# An antibody Fv against a Nitrospira nucleotidyltransferase domain

A histidine stands on the target's first helix beside two alanines, offering a ring and a low, nonpolar patch amid largely polar surroundings. The target is a nucleotidyltransferase domain-containing protein from Nitrospira sp., and the site also takes in an acidic loop and the end of another helix.

Target sequence: MRTIDTLSAQEHAALSDLRKRVDEALPGRSLRWTLFGSRARGDAEPDSDMDVLLELDVERLDLATKRRIRRLAGEVSLKHGLVISFLLVDQVQARERGDYSILTNIREEGIPL

Starting Fv: VH: EVQLVESGGGLVQPGGSLRLSCAASGFTDTESPMHWVRQAPGKGLEWVGWIIPGSGKTDYADSVKGRFTISADTSKNTAYLQMNSLRAEDTAVYYCARGTSSMEYWGQGTLVTVSS VL: DIQMTQSPSSLSASVGDRVTITCRASQDIRKNLAWYQQKPGKAPKLLIYSASTLQSGVPSRFSGSGSGTDFTLTISSLQPEDFATYYCQQNHKSKVTFGQGTKVEIK

Predicted starting complex, target first:
């Protein structure tokens, strides 16, 4: 399992850029960012997705906001030469999925950002 | 056209301090890594550290950690290398280099000589 | 830290020769490897990144291969302008390291 201190400069830059753009678009709404998947495990190739869990302080995430966040991820992906894949969790999903093994596994295996 | 220009090199005595600058022009990206890389006379390349200017995140080679500090002023599109407790083995040409996945852009380097 | 070891330290070859330089990492770095060319008095120039992807503007006679711990830079037909020192560099982890360099001299 990789820690935040073992991520490459490219991975650090991409995550920093992504956080900046999302925080500008949705001020005060990001609760928790977690890197998961092959890049968190340390077995990623350069073209592997950067899998990011973002937990939002938004009751119900509407389609327009999902599209906006995904557009930001696309912009960061092009700029940094990485493919970013988001798992977005709103408050409804957090309540309904609170004890789902997938979210628990991501929080346990992932790298907190 | 992207350009990186280092400045601030010179002669300094052991134990002294020196601050290098890396001014970028032709782009204003604050969210890609900027590296310092040095090369002692007649020797190979040695990575010194990087910064992500927008976030201020850094990492350093073990040989300089605790003595060197990288910072950035995003309003001036400039990064800095503060070198303290300098030693003779720090004598080198210091390059700044930048790119998203690898070091695509390089400056021409600035010479630091540490000698009594 | 990840150590990068290049072979050979230097070589001499004639124009038109196929030249092969190797780089070995002390641990698995997948394909997180770049190659640089440096001519005397000049800054390094990126040739190849992600082990095998040719940087824009670099002649196609340069190629890279490898994954894991063993990597190769190949110049398929050496040209007079290829006289230089070549470095590999890993960007797998936060701390970056270079190989010690391979000097290529034209015979």

None of these antibodies has been made or assayed, so structures and binding effects alike are predictions. Numbering is sequential along each chain. Antibody residues carry VH or VL, and unprefixed residues belong to the target. Each step edits the template, meaning the best design so far.

Step 1. VH P33L with VL K93Q sharply decreases predicted affinity, and the starting Fv remains the template. VH Pro33 rests on Ala9 and Ala13, whereas VL Lys93 only grazes Thr6, Leu7 and Ser8. The variant cannot be placed reliably. Leucine may be too bulky against the helix, though the two edits are not separated.

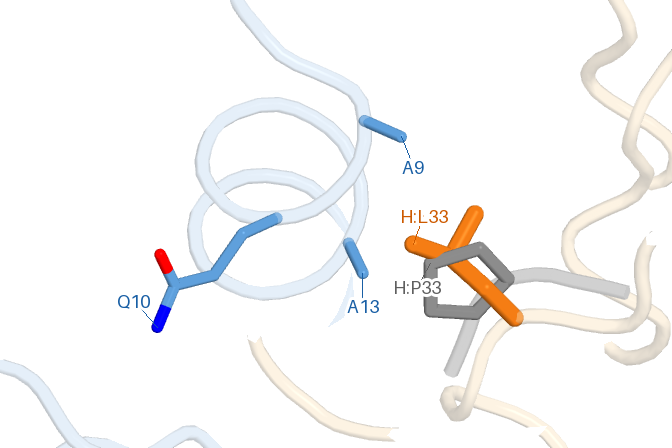
VH P33L beside Ala9, Gln10 and Ala13, with the old side chain gray, the new one orange and target residues blue. Throughout, dashed lines are the polar contacts of just the one model drawn; the discussion ignores those that don't recur across predictions.

Step 2. With VH S55T and VL K93L, computed binding goes down, and neither is kept. VH Ser55 hydrogen-bonds to Ser16. Threonine retains the hydroxyl but adds a methyl, while leucine removes a charge at the rim. Without a dependable pose, neither can be singled out.

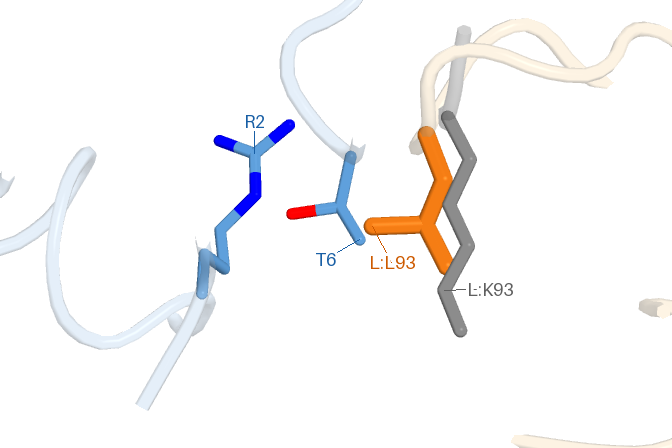
VL K93L near Arg2 and Thr6.

Step 3. VH D29E leaves predicted affinity about the same, so the template stands. The longer acid preserves the salt bridge to Lys79 and adds packing against it, while the VH Ser55 hydrogen bond to Ser16 disappears. A flexible lysine can apparently meet a carboxylate at either length.

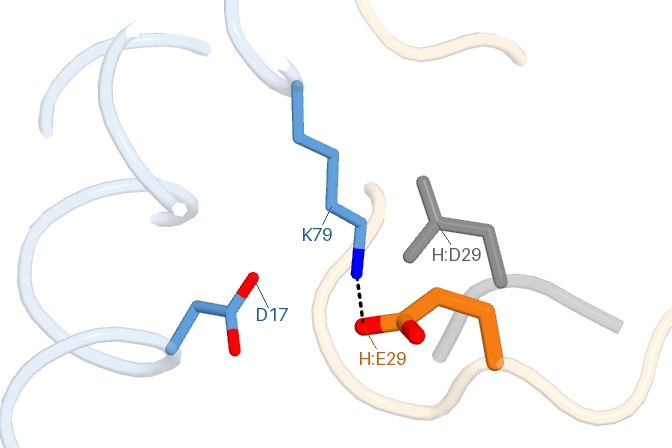
VH D29E with Asp17 and Lys79.

Step 4. Combining VH P33L and VL R30I gives what is expected to be a weaker binder, which is set aside. VL Arg30 lies along Asp43, Ala44 and Glu45, where positive charge suits the acidic loop. Isoleucine gives that up, but VH Leu33 could equally be responsible, and the new contacts are uncertain.

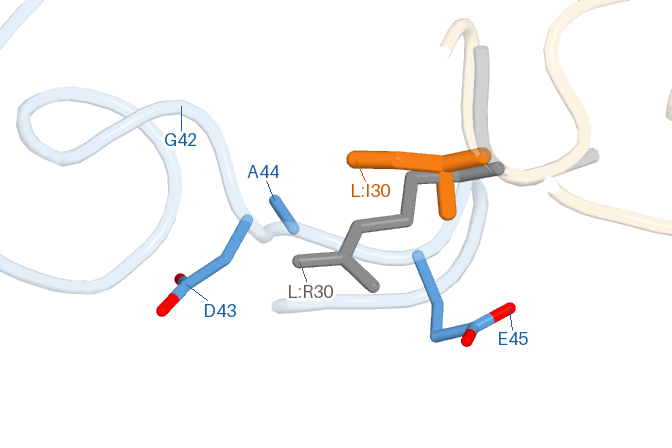
VL R30I at the loop from Gly42 to Glu45.

Step 5. VH P33H alone sends computed binding far down, and proline stays. No trustworthy pose emerges, but this time the loss belongs to one position. The compact proline ring probably fits the shallow surface over Ala9 and Ala13 in a way that a larger, polar imidazole cannot. It may also steady the loop.

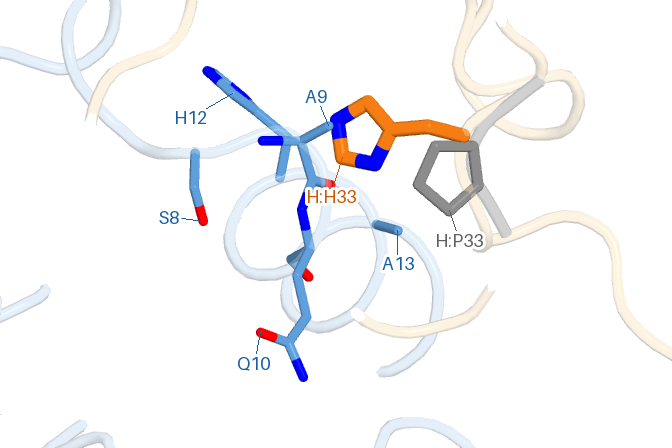
VH P33H laid onto the template's pose, near Ala9, His12 and Ala13.

Step 6. VH I52Q, VH T100R and VL H92Y together cause a large decrease in predicted affinity and are dropped. In the template, VH Ile52 covers Ala13, VH Thr100 leans on His80, and VL His92 skims Thr6, Ser8 and Gly42. Added polarity or bulk could disturb these contacts, but the model is too uncertain to say where.

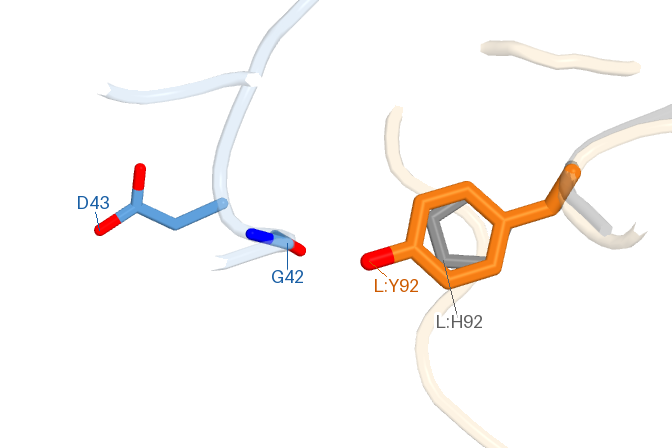
VL H92Y overlaid on the template's pose, beside Gly42 and Asp43.

Step 7. VH E31I is expected to make a much weaker binder and is not adopted. VH Glu31 lies against Asp17 and forms a salt bridge with Lys20. Isoleucine cannot pair with that charge, and its short, branched shape may offer little in exchange, although there is no reliable pose to confirm this.

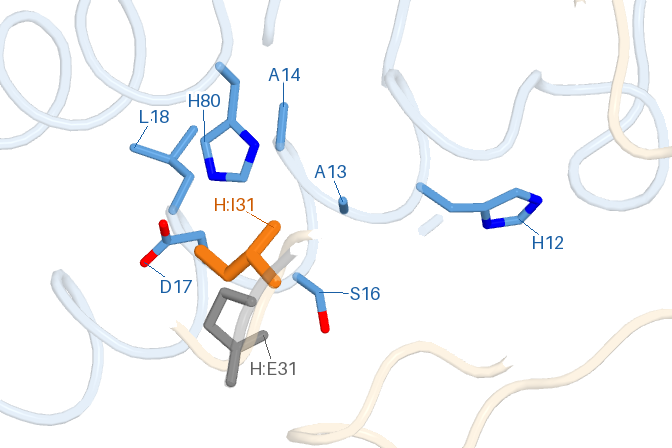
VH E31I set onto the template's pose, near Ala13, Ser16, Asp17 and His80.

Step 8. Computed binding goes down steeply with VH E31W, VH P33L and VL S94P, leaving the template unchanged. VL Ser94 touches Asp5 and shares a main-chain hydrogen bond with Leu7. Proline restricts the backbone and lacks an amide hydrogen, so it might disrupt that pairing. With the Lys20 salt bridge and VH Pro33 also removed, and the pose unresolved, the cause stays open.

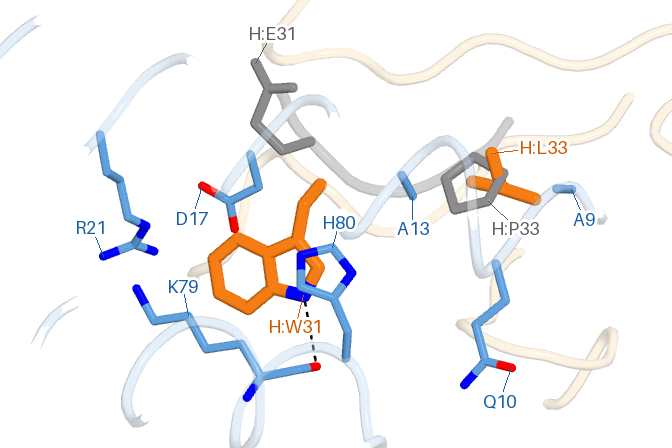
VH E31W and P33L with Ala9, Ala13, Asp17 and Lys79.

Step 9. VL K31Y plus VL K93D decreases predicted affinity, and both are discarded. VL Lys31 sits against Pro46 in the template, but the variant has no settled placement. Removing two lysines and adding an acid may be unfavorable near Asp43 and Glu45.

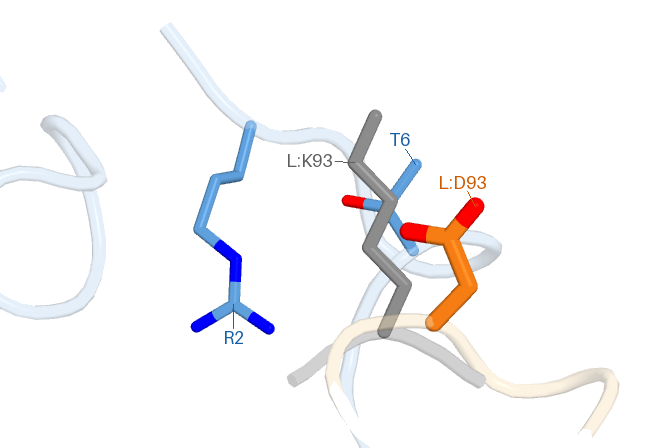
VL K93D near Arg2 and Thr6.

Step 10. The variant with VH S55L, VL N32G and VL K93R is expected to be a far weaker binder and goes no further. Leucine lacks the hydroxyl that bonds to Ser16, and glycine may loosen the loop where VL Asn32 brushes Ala44 and Pro46. Arginine conserves the charge. These remain guesses, since the new interface is poorly defined.

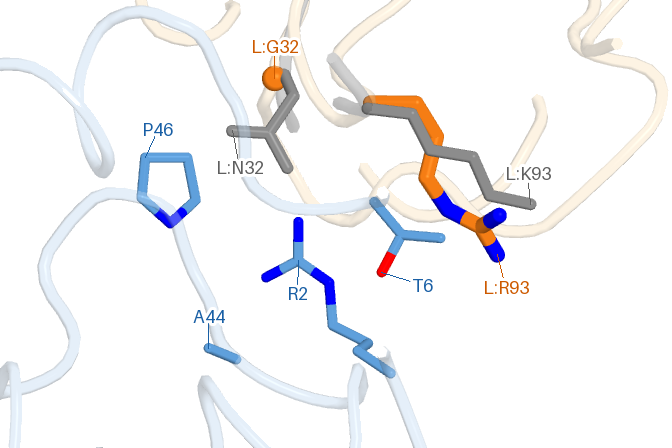
VL K93R and N32G with Arg2, Thr6, Ala44 and Pro46.

Step 11. Under VH E31L, S32I and S101N, predicted affinity decreases greatly, so the template holds. VH Ser32 and VH Ser101 make only glancing contact with Ala13 and Gln10, respectively. Losing the Lys20 salt bridge to an aliphatic residue recalls step 7, but three edits and an uncertain pose prevent a firm assignment.

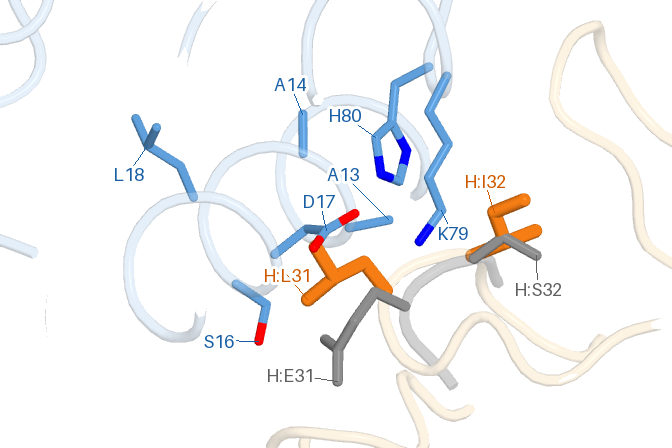
VH E31L and S32I laid onto the template's pose, near Ala13, Asp17, Lys79 and His80.

Step 12. VL R30E leaves computed binding essentially level and is not carried forward. Glutamate contacts Pro46 instead of Asp43, Ala44 and Glu45. VL Lys31 and VL Ser50 lose their packing with Pro46, VH Ser55 loses its hydrogen bond, and VH Thr100 gains contact with Lys79. That a charge reversal is tolerated suggests this loop does not require a cation at VL 30.

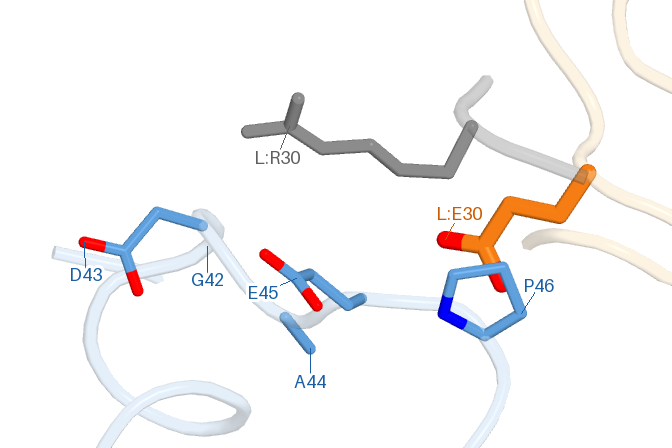
VL R30E at the loop from Gly42 to Pro46.

Step 13. Pairing VH S55T with VL H92L decreases predicted affinity, and the template is retained. The edits alter the partner of Ser16 and a histidine lightly touching Thr6, Ser8 and Gly42, with no credible pose resulting. VH S55T also appears in step 2, which casts suspicion on it without isolating it.

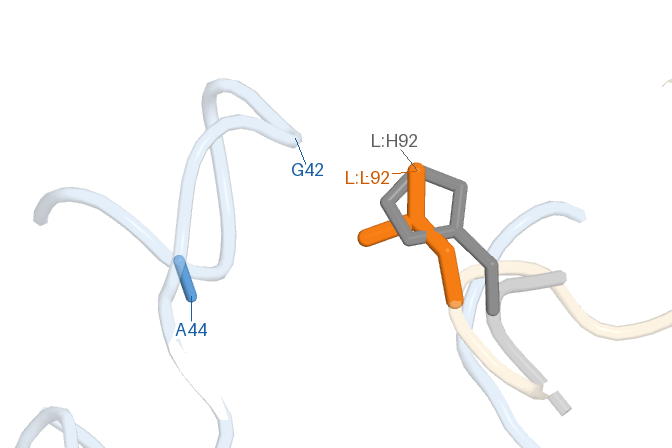
VL H92L beside Gly42 and Ala44.

Step 14. VH W50S brings computed binding down heavily, so tryptophan remains. Its indole spans Ala9 and His12, the histidine on the first helix. The variant's placement is unclear, but serine is much too small to cover that surface, and lost burial is the likely cost.

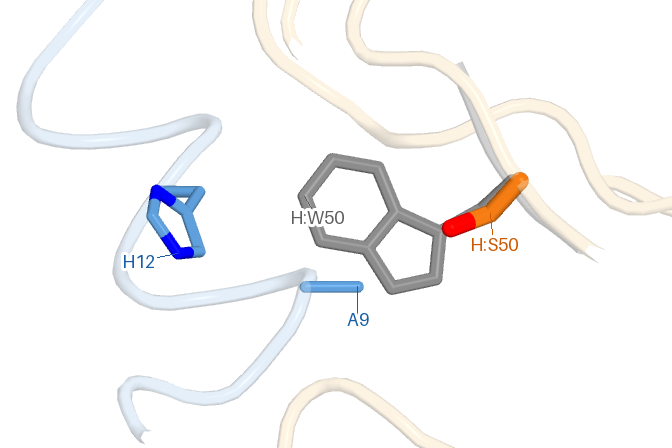
VH W50S overlaid on the template's pose, with Ala9 and His12.

Step 15. VH E31Y increases predicted affinity, and this variant becomes the template. The salt bridge to Lys20 is gone, as is the VH Ser55 hydrogen bond, but tyrosine lies across Ser16, Asp17 and Lys20. A flat ring with a polar tip seems to cover this stretch of helix in a way isoleucine cannot. Tryptophan and leucine appear here only alongside other edits, so their own merits are unknown.

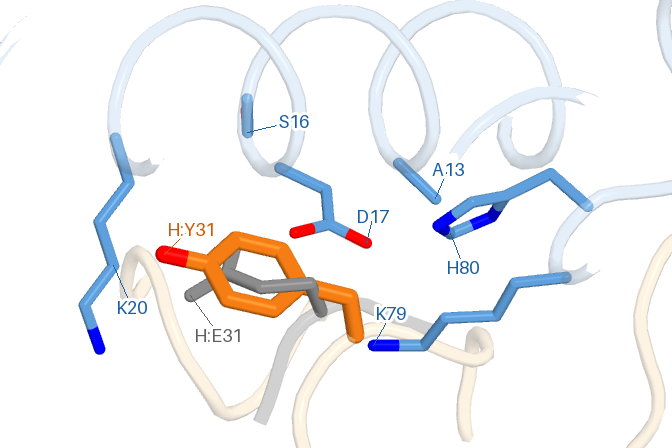
VH E31Y with Ser16, Asp17 and Lys20.

Step 16. Adding VH S32N and I52V gives what is expected to be a stronger binder, and both join the template. VH Ser32 has no steady contact, whereas asparagine just reaches Lys79 and His80. Valine meets both His12 and Ala13, where isoleucine meets only Ala13. Elsewhere, VH Lys57 gains a salt bridge to Asp5, VL Arg30 bonds to the Asp43 backbone, and VL Lys31 makes a backbone hydrogen bond to Glu45, while VL His92 loses one to Arg2. The Fv may be settling slightly differently, though neither edit can claim the credit alone.

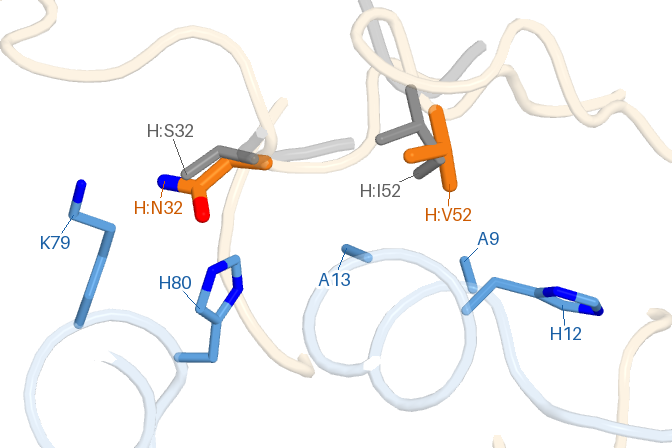
VH I52V and S32N with His12, Ala13, Lys79 and His80.

Step 17. With VH T100D, VH S101Q and VL K93G, predicted affinity decreases sharply, and the step 16 template stays. VH Thr100 packs against His80, but aspartate merely grazes that region. Glutamine at VH 101 trades packing with Gln10 for a hydrogen bond to the Gly81 backbone, and VL Gly93 keeps the same faint contacts as lysine. VL Arg30 loses its Asp43 bond and Ala44 contact, and VL His92 loses a bond to the Gly42 backbone. A partly buried carboxylate and a looser hold on the acidic loop are both plausible costs.

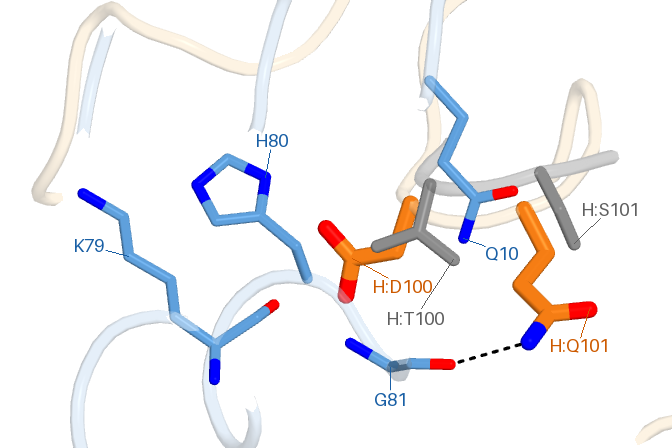
VH T100D and S101Q with Gln10, Lys79, His80 and Gly81.

Step 18. Computed binding goes up with VH D29L, S101Q and S102G, and all three are kept. Leucine gives up the aspartate's packing against Lys79, glutamine leaves Gln10 and only brushes Gly81, and VH 102 has no steady contact before or after. These contacts do not explain the gain. VH S101Q, also present in step 17, is at least acceptable in this company.

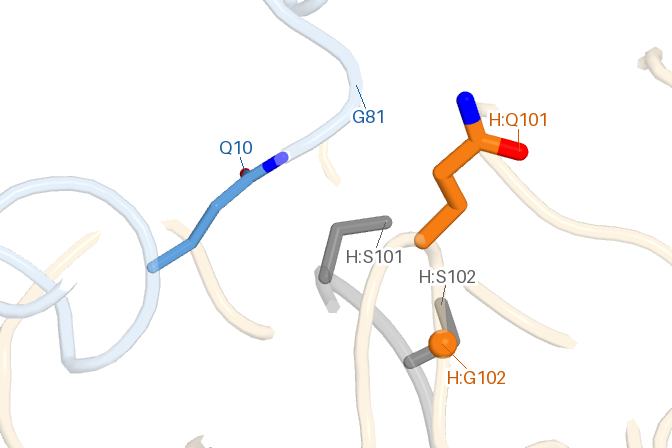
VH S101Q and S102G near Gln10 and Gly81.

The best design is that of step 18, carrying VH D29L, E31Y, S32N, I52V, S101Q and S102G with VL unchanged. It is expected to be a much stronger binder than the start, and its interface is modelled with moderate confidence.

Final Fv: VH: EVQLVESGGGLVQPGGSLRLSCAASGFTLTYNPMHWVRQAPGKGLEWVGWIVPGSGKTDYADSVKGRFTISADTSKNTAYLQMNSLRAEDTAVYYCARGTQGMEYWGQGTLVTVSS VL: DIQMTQSPSSLSASVGDRVTITCRASQDIRKNLAWYQQKPGKAPKLLIYSASTLQSGVPSRFSGSGSGTDFTLTISSLQPEDFATYYCQQNHKSKVTFGQGTKVEIK

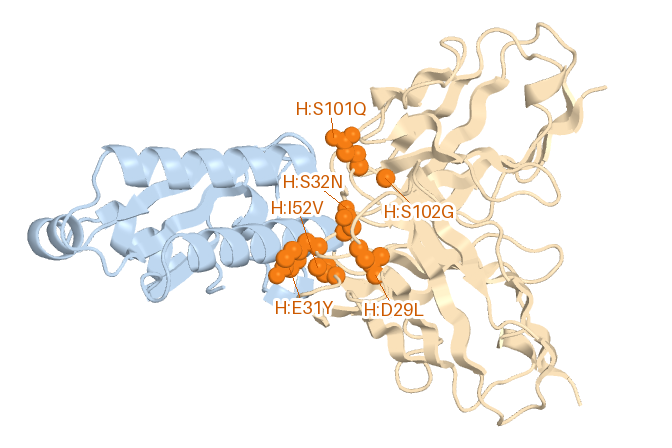
The final complex, with the target pale blue, the Fv pale orange and side chains that differ from the start as orange spheres.

The predictions favor close, shape-matched packing along the first helix: compact VH Pro33 over Ala9 and Ala13, broad VH Trp50 against Ala9 and His12, and VH Tyr31 across Ser16, Asp17 and Lys20. Single edits support these three. The final model also places a small hydrophobe, VH Val52, on His12 and Ala13, pairs VH Lys57 with Asp5, and has a backbone hydrogen bond from VH Thr30 to Lys79. VL Arg30, Lys31, Asn32 and Ser50 hold the loop from Asp43 to Pro46, while VL Ser94 pairs its backbone with Thr6.

Charge appears negotiable at VH 29, VH 31 and VL 30. The predictions disfavor larger side chains at VH 33, a small one at VH 50 and isoleucine at VH 31. Charged residues at VH 100, replacements for VH Ser55 and proline at VL 94 also merit caution, although that evidence comes only from combined edits.